# Fitting a nanobody to an Hpt domain

How can a binder cover greasy side chains while also satisfying the charged and polar groups beside them? That is the problem posed by this mostly helical site on an Hpt domain-containing protein from Eubacteriales, where leucine, valine and phenylalanine lie among hydrogen-bonding groups and charges of both signs.

Target sequence: MTAKEFYETIGQNYEEVLERLAGSEALVLKFLKKFSTDKTYAALEEAMAEGEAEMIFRQAHTLKGVAANLGLKPLFEHTQVLVEITRHGGTEGIQEAFSKIKADYEEMIRLIDQVE

Starting nanobody: EVQLLESGGGLVQPGGSLRLSCAASGRTSSIESMGWFRQAPGKGREFVATILLDFGIPYYGDSVKGRFTISRDNSKNTAYLQMNSLRAEDTAVYYCAAVTHAFLFGRDPEDVNYWGQGTQVTVSS

In silico complex, binder last:
Amino acid sequence: MTAKEFYETIGQNYEEVLERLAGSEALVLKFLKKFSTDKTYAALEEAMAEGEAEMIFRQAHTLKGVAANLGLKPLFEHTQVLVEITRHGGTEGIQEAFSKIKADYEEMIRLIDQVE
Amino acid sequence: EVQLLESGGGLVQPGGSLRLSCAASGRTSSIESMGWFRQAPGKGREFVATILLDFGIPYYGDSVKGRFTISRDNSKNTAYLQMNSLRAEDTAVYYCAAVTHAFLFGRDPEDVNYWGQGTQVTVSS
């Protein structure tokens, strides 16, 4: 599928992302494909296994920024929840918040693999 | 590590112009974007502008759009901020910022990896 069809499939605004990347369809595609190799999710997963709120905060905050800039709204919203839990050292509810991030991330990777 | 060295601040009248420079040294190949934040007394750091170094794509804060222009010279590892039509509200310490993550663009101070020392810009009659 095209990058435009990808955004239509996830119900998000392709034109907003396109404009953010200077109207370049090639850059939108390049950044979507870079998302599949970005190590932030794996680093968040490792931080979750350690249970350290500061490390979880850092990785979740990075993943939130990535999702915002790529227009991946469900992933952005769910990472925002985890960011706010951990911002000041909290850990209550982090497993539930992370399970939603994981589901979004895995779906985004699956769809992005079909983008050409 | 990366070090950021700023220059170009000063005192200017309303409506005037200044040009800021930020030169990066050290592990400069790790830098994905460079830009500026500013801090007025008693306030947090406000996003001013950033540029994606590889692509030359600029982003601006709403308060400076149309008046400020960010550019870069990758051969010198340097970013430039041309500030035109300056107002009293632009008075602040301006901090150069560098971000090493490809997707973050450098619009949130919590995403910044390296900060410059700050340079004072004062706009007054």

Residues are numbered sequentially along each chain, without an antibody numbering scheme. All structures and binding effects here are computed estimates that experiments would have to confirm. Each mutant is compared with the parent sequence, the best design up to that point.

## 1. L104F

Problem: In the binder's CDR3 loop, L104 rests against target T62 and G65, and its backbone hydrogen-bonds to N69. Is L104F a help, a hindrance, or neither for binding?

Solution: A large hindrance is predicted. The ring touches target T62, G65 and V66, but the backbone bond disappears, as do bonds from binder R107 to N69 and binder D108 to H61. Its bulk probably displaces the loop.

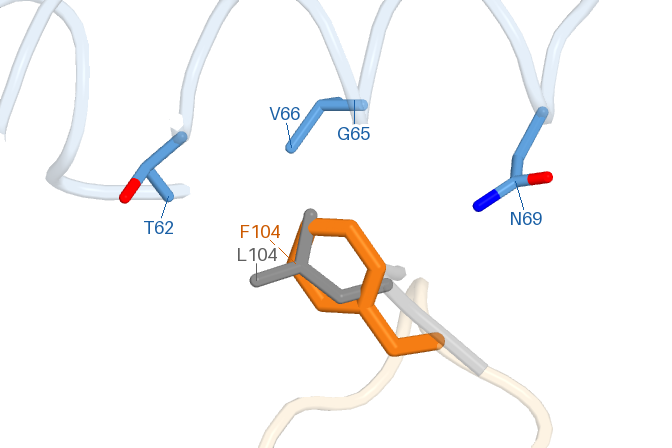
L104F beside target T62, G65, V66 and N69, with the old side chain gray, the new one orange and target residues blue. Throughout, dashed lines are the polar contacts of just the one model drawn; the text follows the consensus of the predictions, so the two can differ.

## 2. F103H

Problem: F103 in CDR3 contacts target F31, K34, F35, D38, V66 and L70, with a backbone bond to N69. How does F103H affect complex formation?

Solution: Complex formation is predicted to be favoured, and F103H joins the parent sequence. Histidine gives up F35 and D38 but hydrogen-bonds to the backbone of F31, while binder L104 gains contact with V66. The new bond or the smaller side chain may account for the gain.

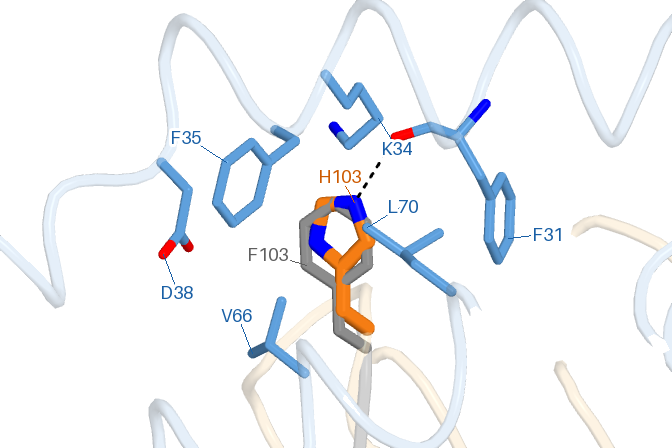
F103H among target F31, K34, F35, D38, V66 and L70.

## 3. H101N

Problem: H101 in CDR3 hydrogen-bonds to target D38 and T40 and leans on T62. What happens to affinity with H101N?

Solution: Predicted affinity falls sharply. Asparagine retains only the D38 bond, and is probably too small to bridge all three partners.

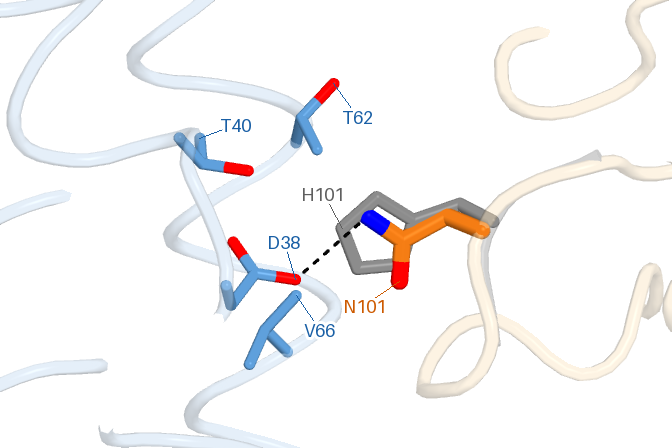
H101N near target D38, T40 and T62.

## 4. F55Y

Problem: In the binder's CDR2 loop, F55 lies against target L27, K30 and F31. Does F55Y make a stronger binder than the parent sequence, or a weaker one?

Solution: A stronger one, by prediction, so the change is kept. The ring still covers L27 and F31, and its added hydroxyl allows a hydrogen bond to K30, a plausible source of the gain. Elsewhere, binder I57 picks up target L21, and binder L104 trades its V66 contact for a backbone bond to N69.

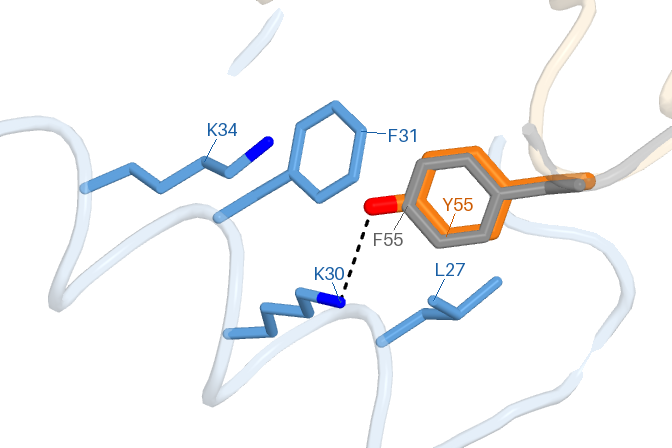
F55Y beside target L27, K30 and F31.

## 5. F105W

Problem: F105 in CDR3 sits against target R20, L21, F31 and N69. What is your verdict on F105W: help, hindrance, or neither?

Solution: A predicted hindrance. Tryptophan meets the same residues, so the contacts do not explain the loss.

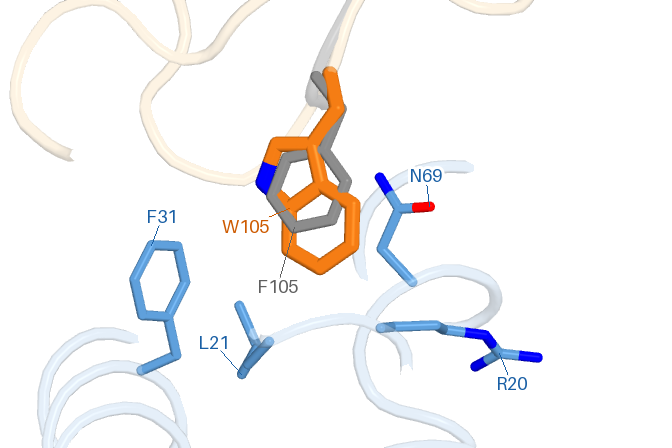
F105W among target R20, L21, F31 and N69.

## 6. H103L

Problem: Binder H103 touches target F31, K34, V66 and L70, and bonds to N69 and the F31 backbone. What does H103L do to complex formation?

Solution: The complex is predicted to form more favourably, and H103L is carried forward alongside F55Y. Leucine contacts F31, K34, F35 and V66 and keeps the backbone bond to N69. The F31 bond thus appears dispensable, and a compact nonpolar side chain may better suit this largely greasy patch.

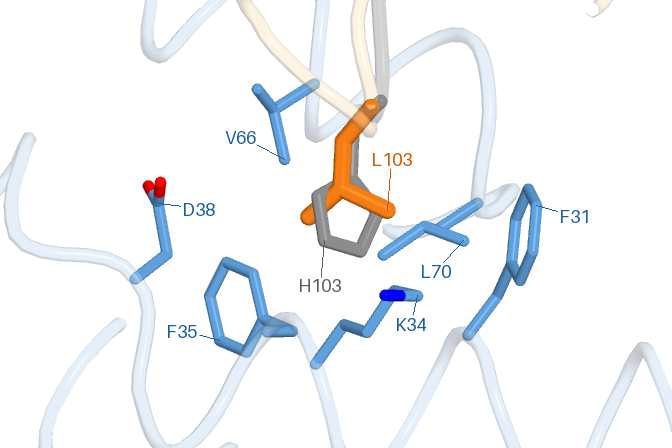
H103L among target F31, K34, F35, V66 and L70.

## 7. D108Y

Problem: D108 in CDR3 now only grazes target H61. Where does affinity go with D108Y?

Solution: Computed affinity falls. Tyrosine finds no lasting partner, binder E110 and D111 lose their hydrogen bonds to H61, and E110 loses its salt bridge to target R87. The aspartate may help position these acidic neighbours.

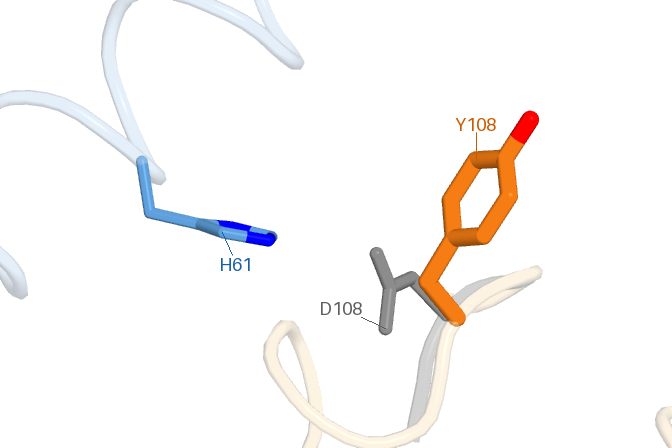
D108Y near target H61.

## 8. L104F

Problem: Now next to a leucine at 103, binder L104 touches target T62, G65 and V66 and bonds through its backbone to N69. Is L104F stronger or weaker in this setting?

Solution: Much weaker, as modelled. The V66 contact and the backbone bond go, along with binder R107's bond to N69. The ring again seems to fit poorly.

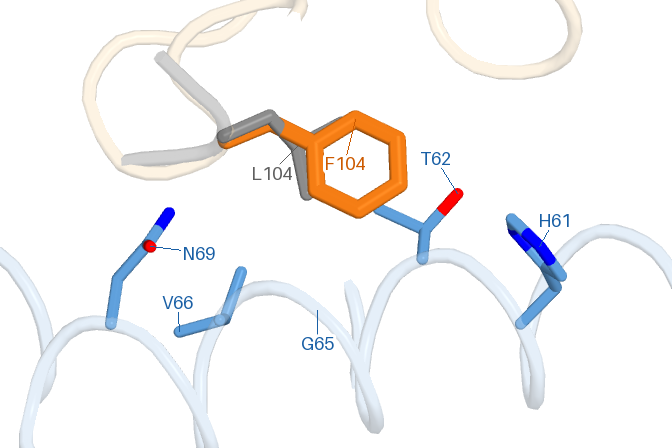
L104F beside target H61, T62, G65, V66 and N69.

## 9. L104Y

Problem: Binder L104 still lies across target T62, G65 and V66. Would L104Y help or hinder?

Solution: It is predicted to hinder binding greatly. Tyrosine touches only G65, and both its backbone and binder R107 lose their bonds to N69. Binder D108 and E110 gain contacts with target H61 and F57 respectively, suggesting a shifted loop. Because glycine has no side chain, the helix backbone is exposed at G65 and may offer a rigid ring little give.

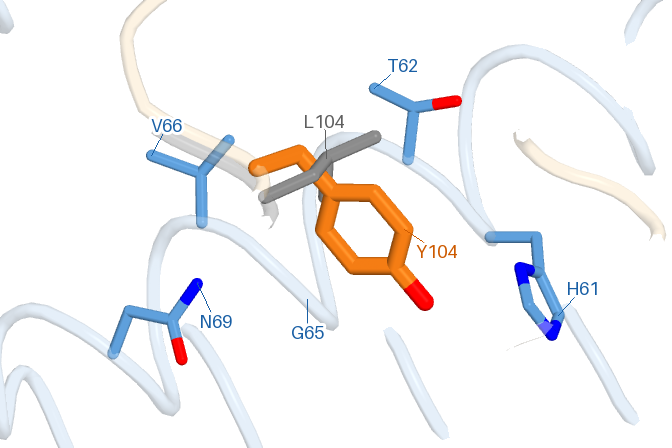
L104Y beside target T62, G65, V66 and N69.

## 10. L104K

Problem: L104K puts a flexible, charged chain where the binder's leucine meets target T62, G65 and V66. Is complex formation favoured?

Solution: It is predicted to be disfavoured, though less than with the rings. Lysine keeps T62 and the backbone bond to N69 but leaves G65 and V66, and binder D111 loses its H61 bond. Flexibility may spare the backbone without replacing leucine's nonpolar fit.

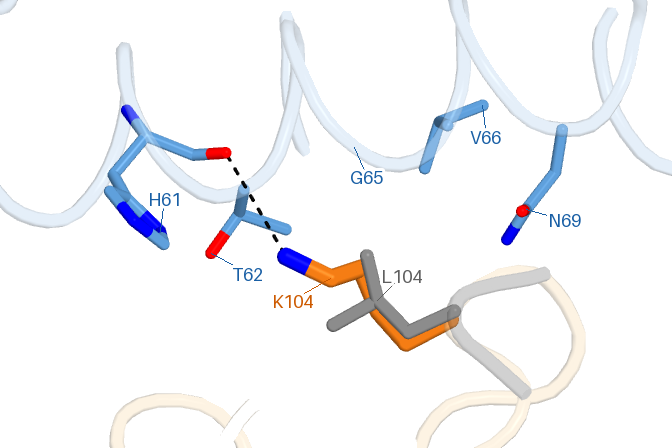
L104K beside target H61, T62, G65, V66 and N69.

## 11. Y59N

Problem: Y59 in CDR2 rests on target R20 and hydrogen-bonds to its backbone. How does affinity respond to Y59N?

Solution: It drops in the prediction. Asparagine scarcely reaches R20, probably being too short for either of tyrosine's roles.

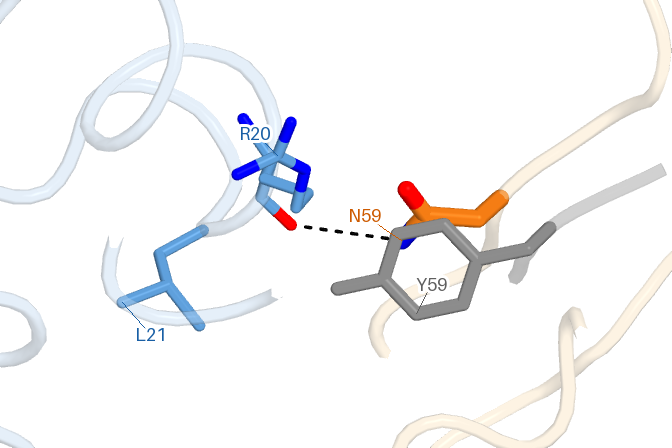
Y59N near target R20 and L21.

## 12. H101N

Problem: Binder H101 still engages target D38, T40 and T62. With Y55 and L103 in place, is H101N stronger or weaker than the parent sequence?

Solution: A weaker binder is predicted. Again only the D38 bond survives, and binder Y55 also loses its bond to K30. Histidine's reach seems to matter in both backgrounds.

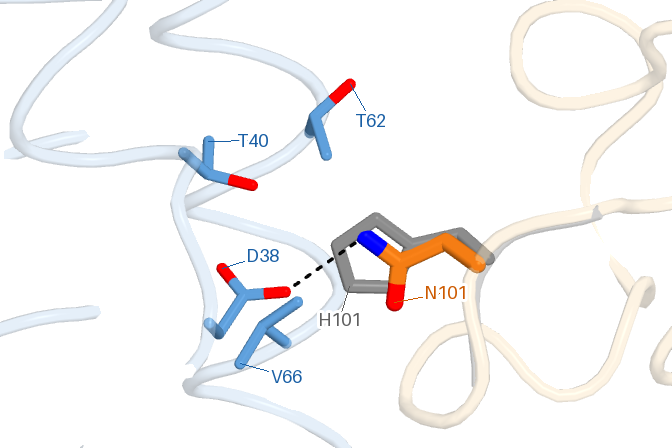
H101N near target D38, T40, T62 and V66.

## 13. Y55Q

Problem: Binder Y55 covers target L27 and F31 and bonds to K30. Is Y55Q a help, a hindrance, or neither?

Solution: Neither, really, in the prediction, so Y55 stays. Glutamine touches L27 and F31 without bonding to K30. Neither the ring nor that bond seems essential, which cautions against crediting the earlier F55Y gain to the bond alone.

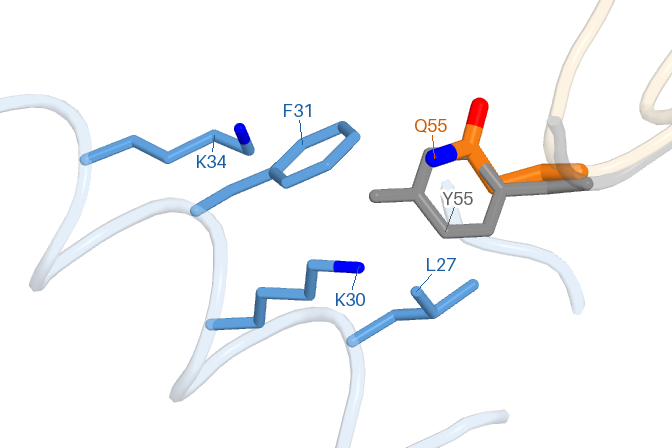
Y55Q beside target L27, K30 and F31.

## 14. Y59R

Problem: Binder Y59 lies along target R20, bonded to its backbone. What do you expect of Y59R for complex formation?

Solution: It is predicted to be disfavoured. Arginine still contacts R20, but loses the bond and brings two positive charges together. Binder F105 and R107 part from R20, and R107 loses its N69 bond, perhaps as a result of that repulsion.

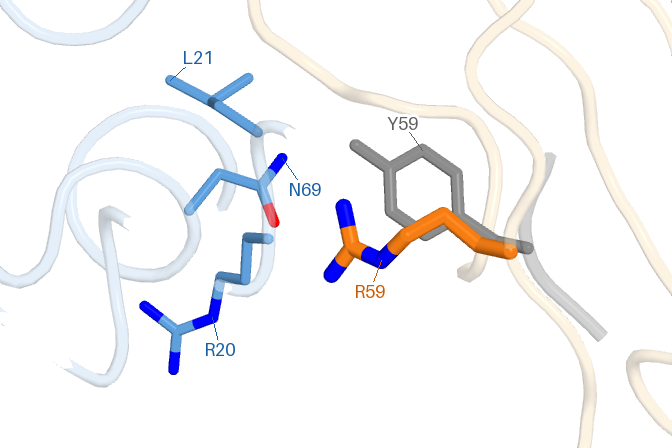
Y59R near target R20, L21 and N69.

## 15. R107Y

Problem: R107 in CDR3 hydrogen-bonds to target N69 and sits near the positive R20. What happens to affinity with R107Y?

Solution: Predicted affinity holds steady, and R107 remains. Tyrosine merely brushes both residues, so relief from repulsion may offset the lost bond.

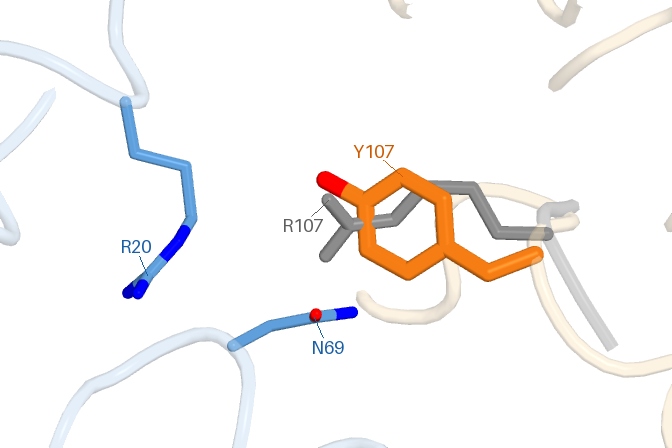
R107Y near target R20 and N69.

## 16. H101R

Problem: Binder H101 bonds to target D38 and T40 while touching T62. Does H101R bind more strongly or more weakly?

Solution: More weakly, as computed. Arginine forms a salt bridge with D38 and bonds to T40, but loses T62. Asparagine loses that contact too, suggesting that the fit of histidine's ring matters alongside its bonds.

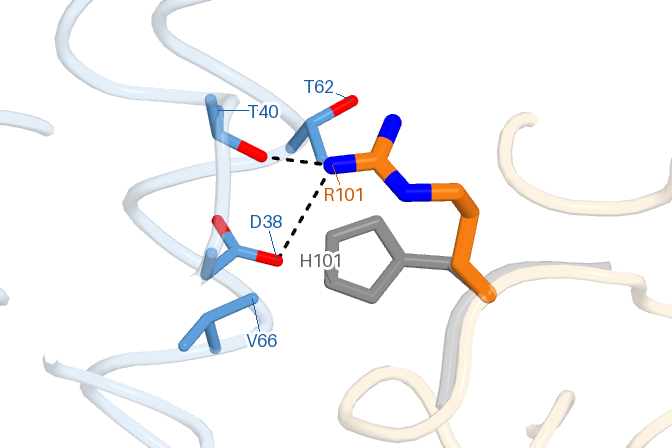
H101R near target D38, T40 and T62.

## 17. L52W

Problem: L52 in CDR2 makes only glancing contact with target F31. Does L52W help, hinder, or do neither?

Solution: It is a large predicted hindrance. Tryptophan reaches target L21 and F31, but binder I57 loses L21. The big ring may crowd a patch that its neighbours already fill.

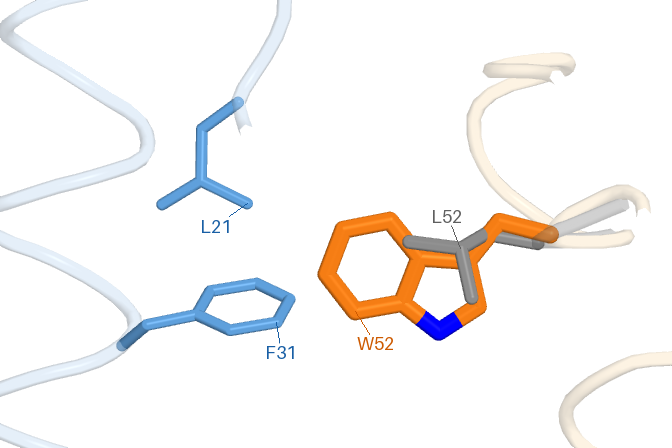
L52W beside target L21 and F31.

## What this target wants

The best design carries F55Y+F103L, the latter reached by way of histidine. It is predicted to bind far better than the starting nanobody, with a confidently modelled interface.

Final sequence: EVQLLESGGGLVQPGGSLRLSCAASGRTSSIESMGWFRQAPGKGREFVATILLDYGIPYYGDSVKGRFTISRDNSKNTAYLQMNSLRAEDTAVYYCAAVTHALLFGRDPEDVNYWGQGTQVTVSS

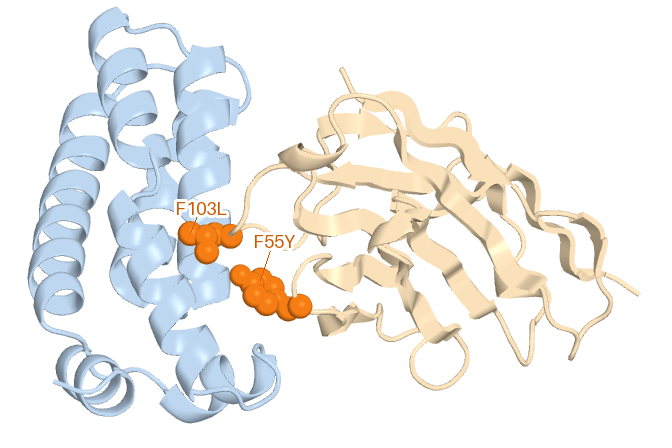
The final complex, with the target pale blue, the binder pale orange and the side chains of F55Y+F103L as orange spheres.

The predictions favour a closely fitted nonpolar centre in the binder's CDR3: leucine at 103 against target F31, F35 and V66, leucine at 104 over T62 and G65, and phenylalanine at 105 beside L21 and F31. The backbones of 103 and 104 bond to target N69.

Around that centre, they favour histidine at binder position 101 for target D38, T40 and T62, and tyrosine at 59 for target R20. Position 55 accepts tyrosine or glutamine, both polar-tipped and able to cover target L27 and F31. Binder I57 contacts target L21 and A22, E110 and D111 bond to H61, and E110 pairs with R87, though no mutant tests these three positions directly.

The predictions discourage aromatic rings or lysine at 104, tryptophan at 52 or 105, asparagine or arginine at 59 or 101, and tyrosine in place of D108. On this surface, extra bulk or a new salt bridge is no assurance of better predicted binding.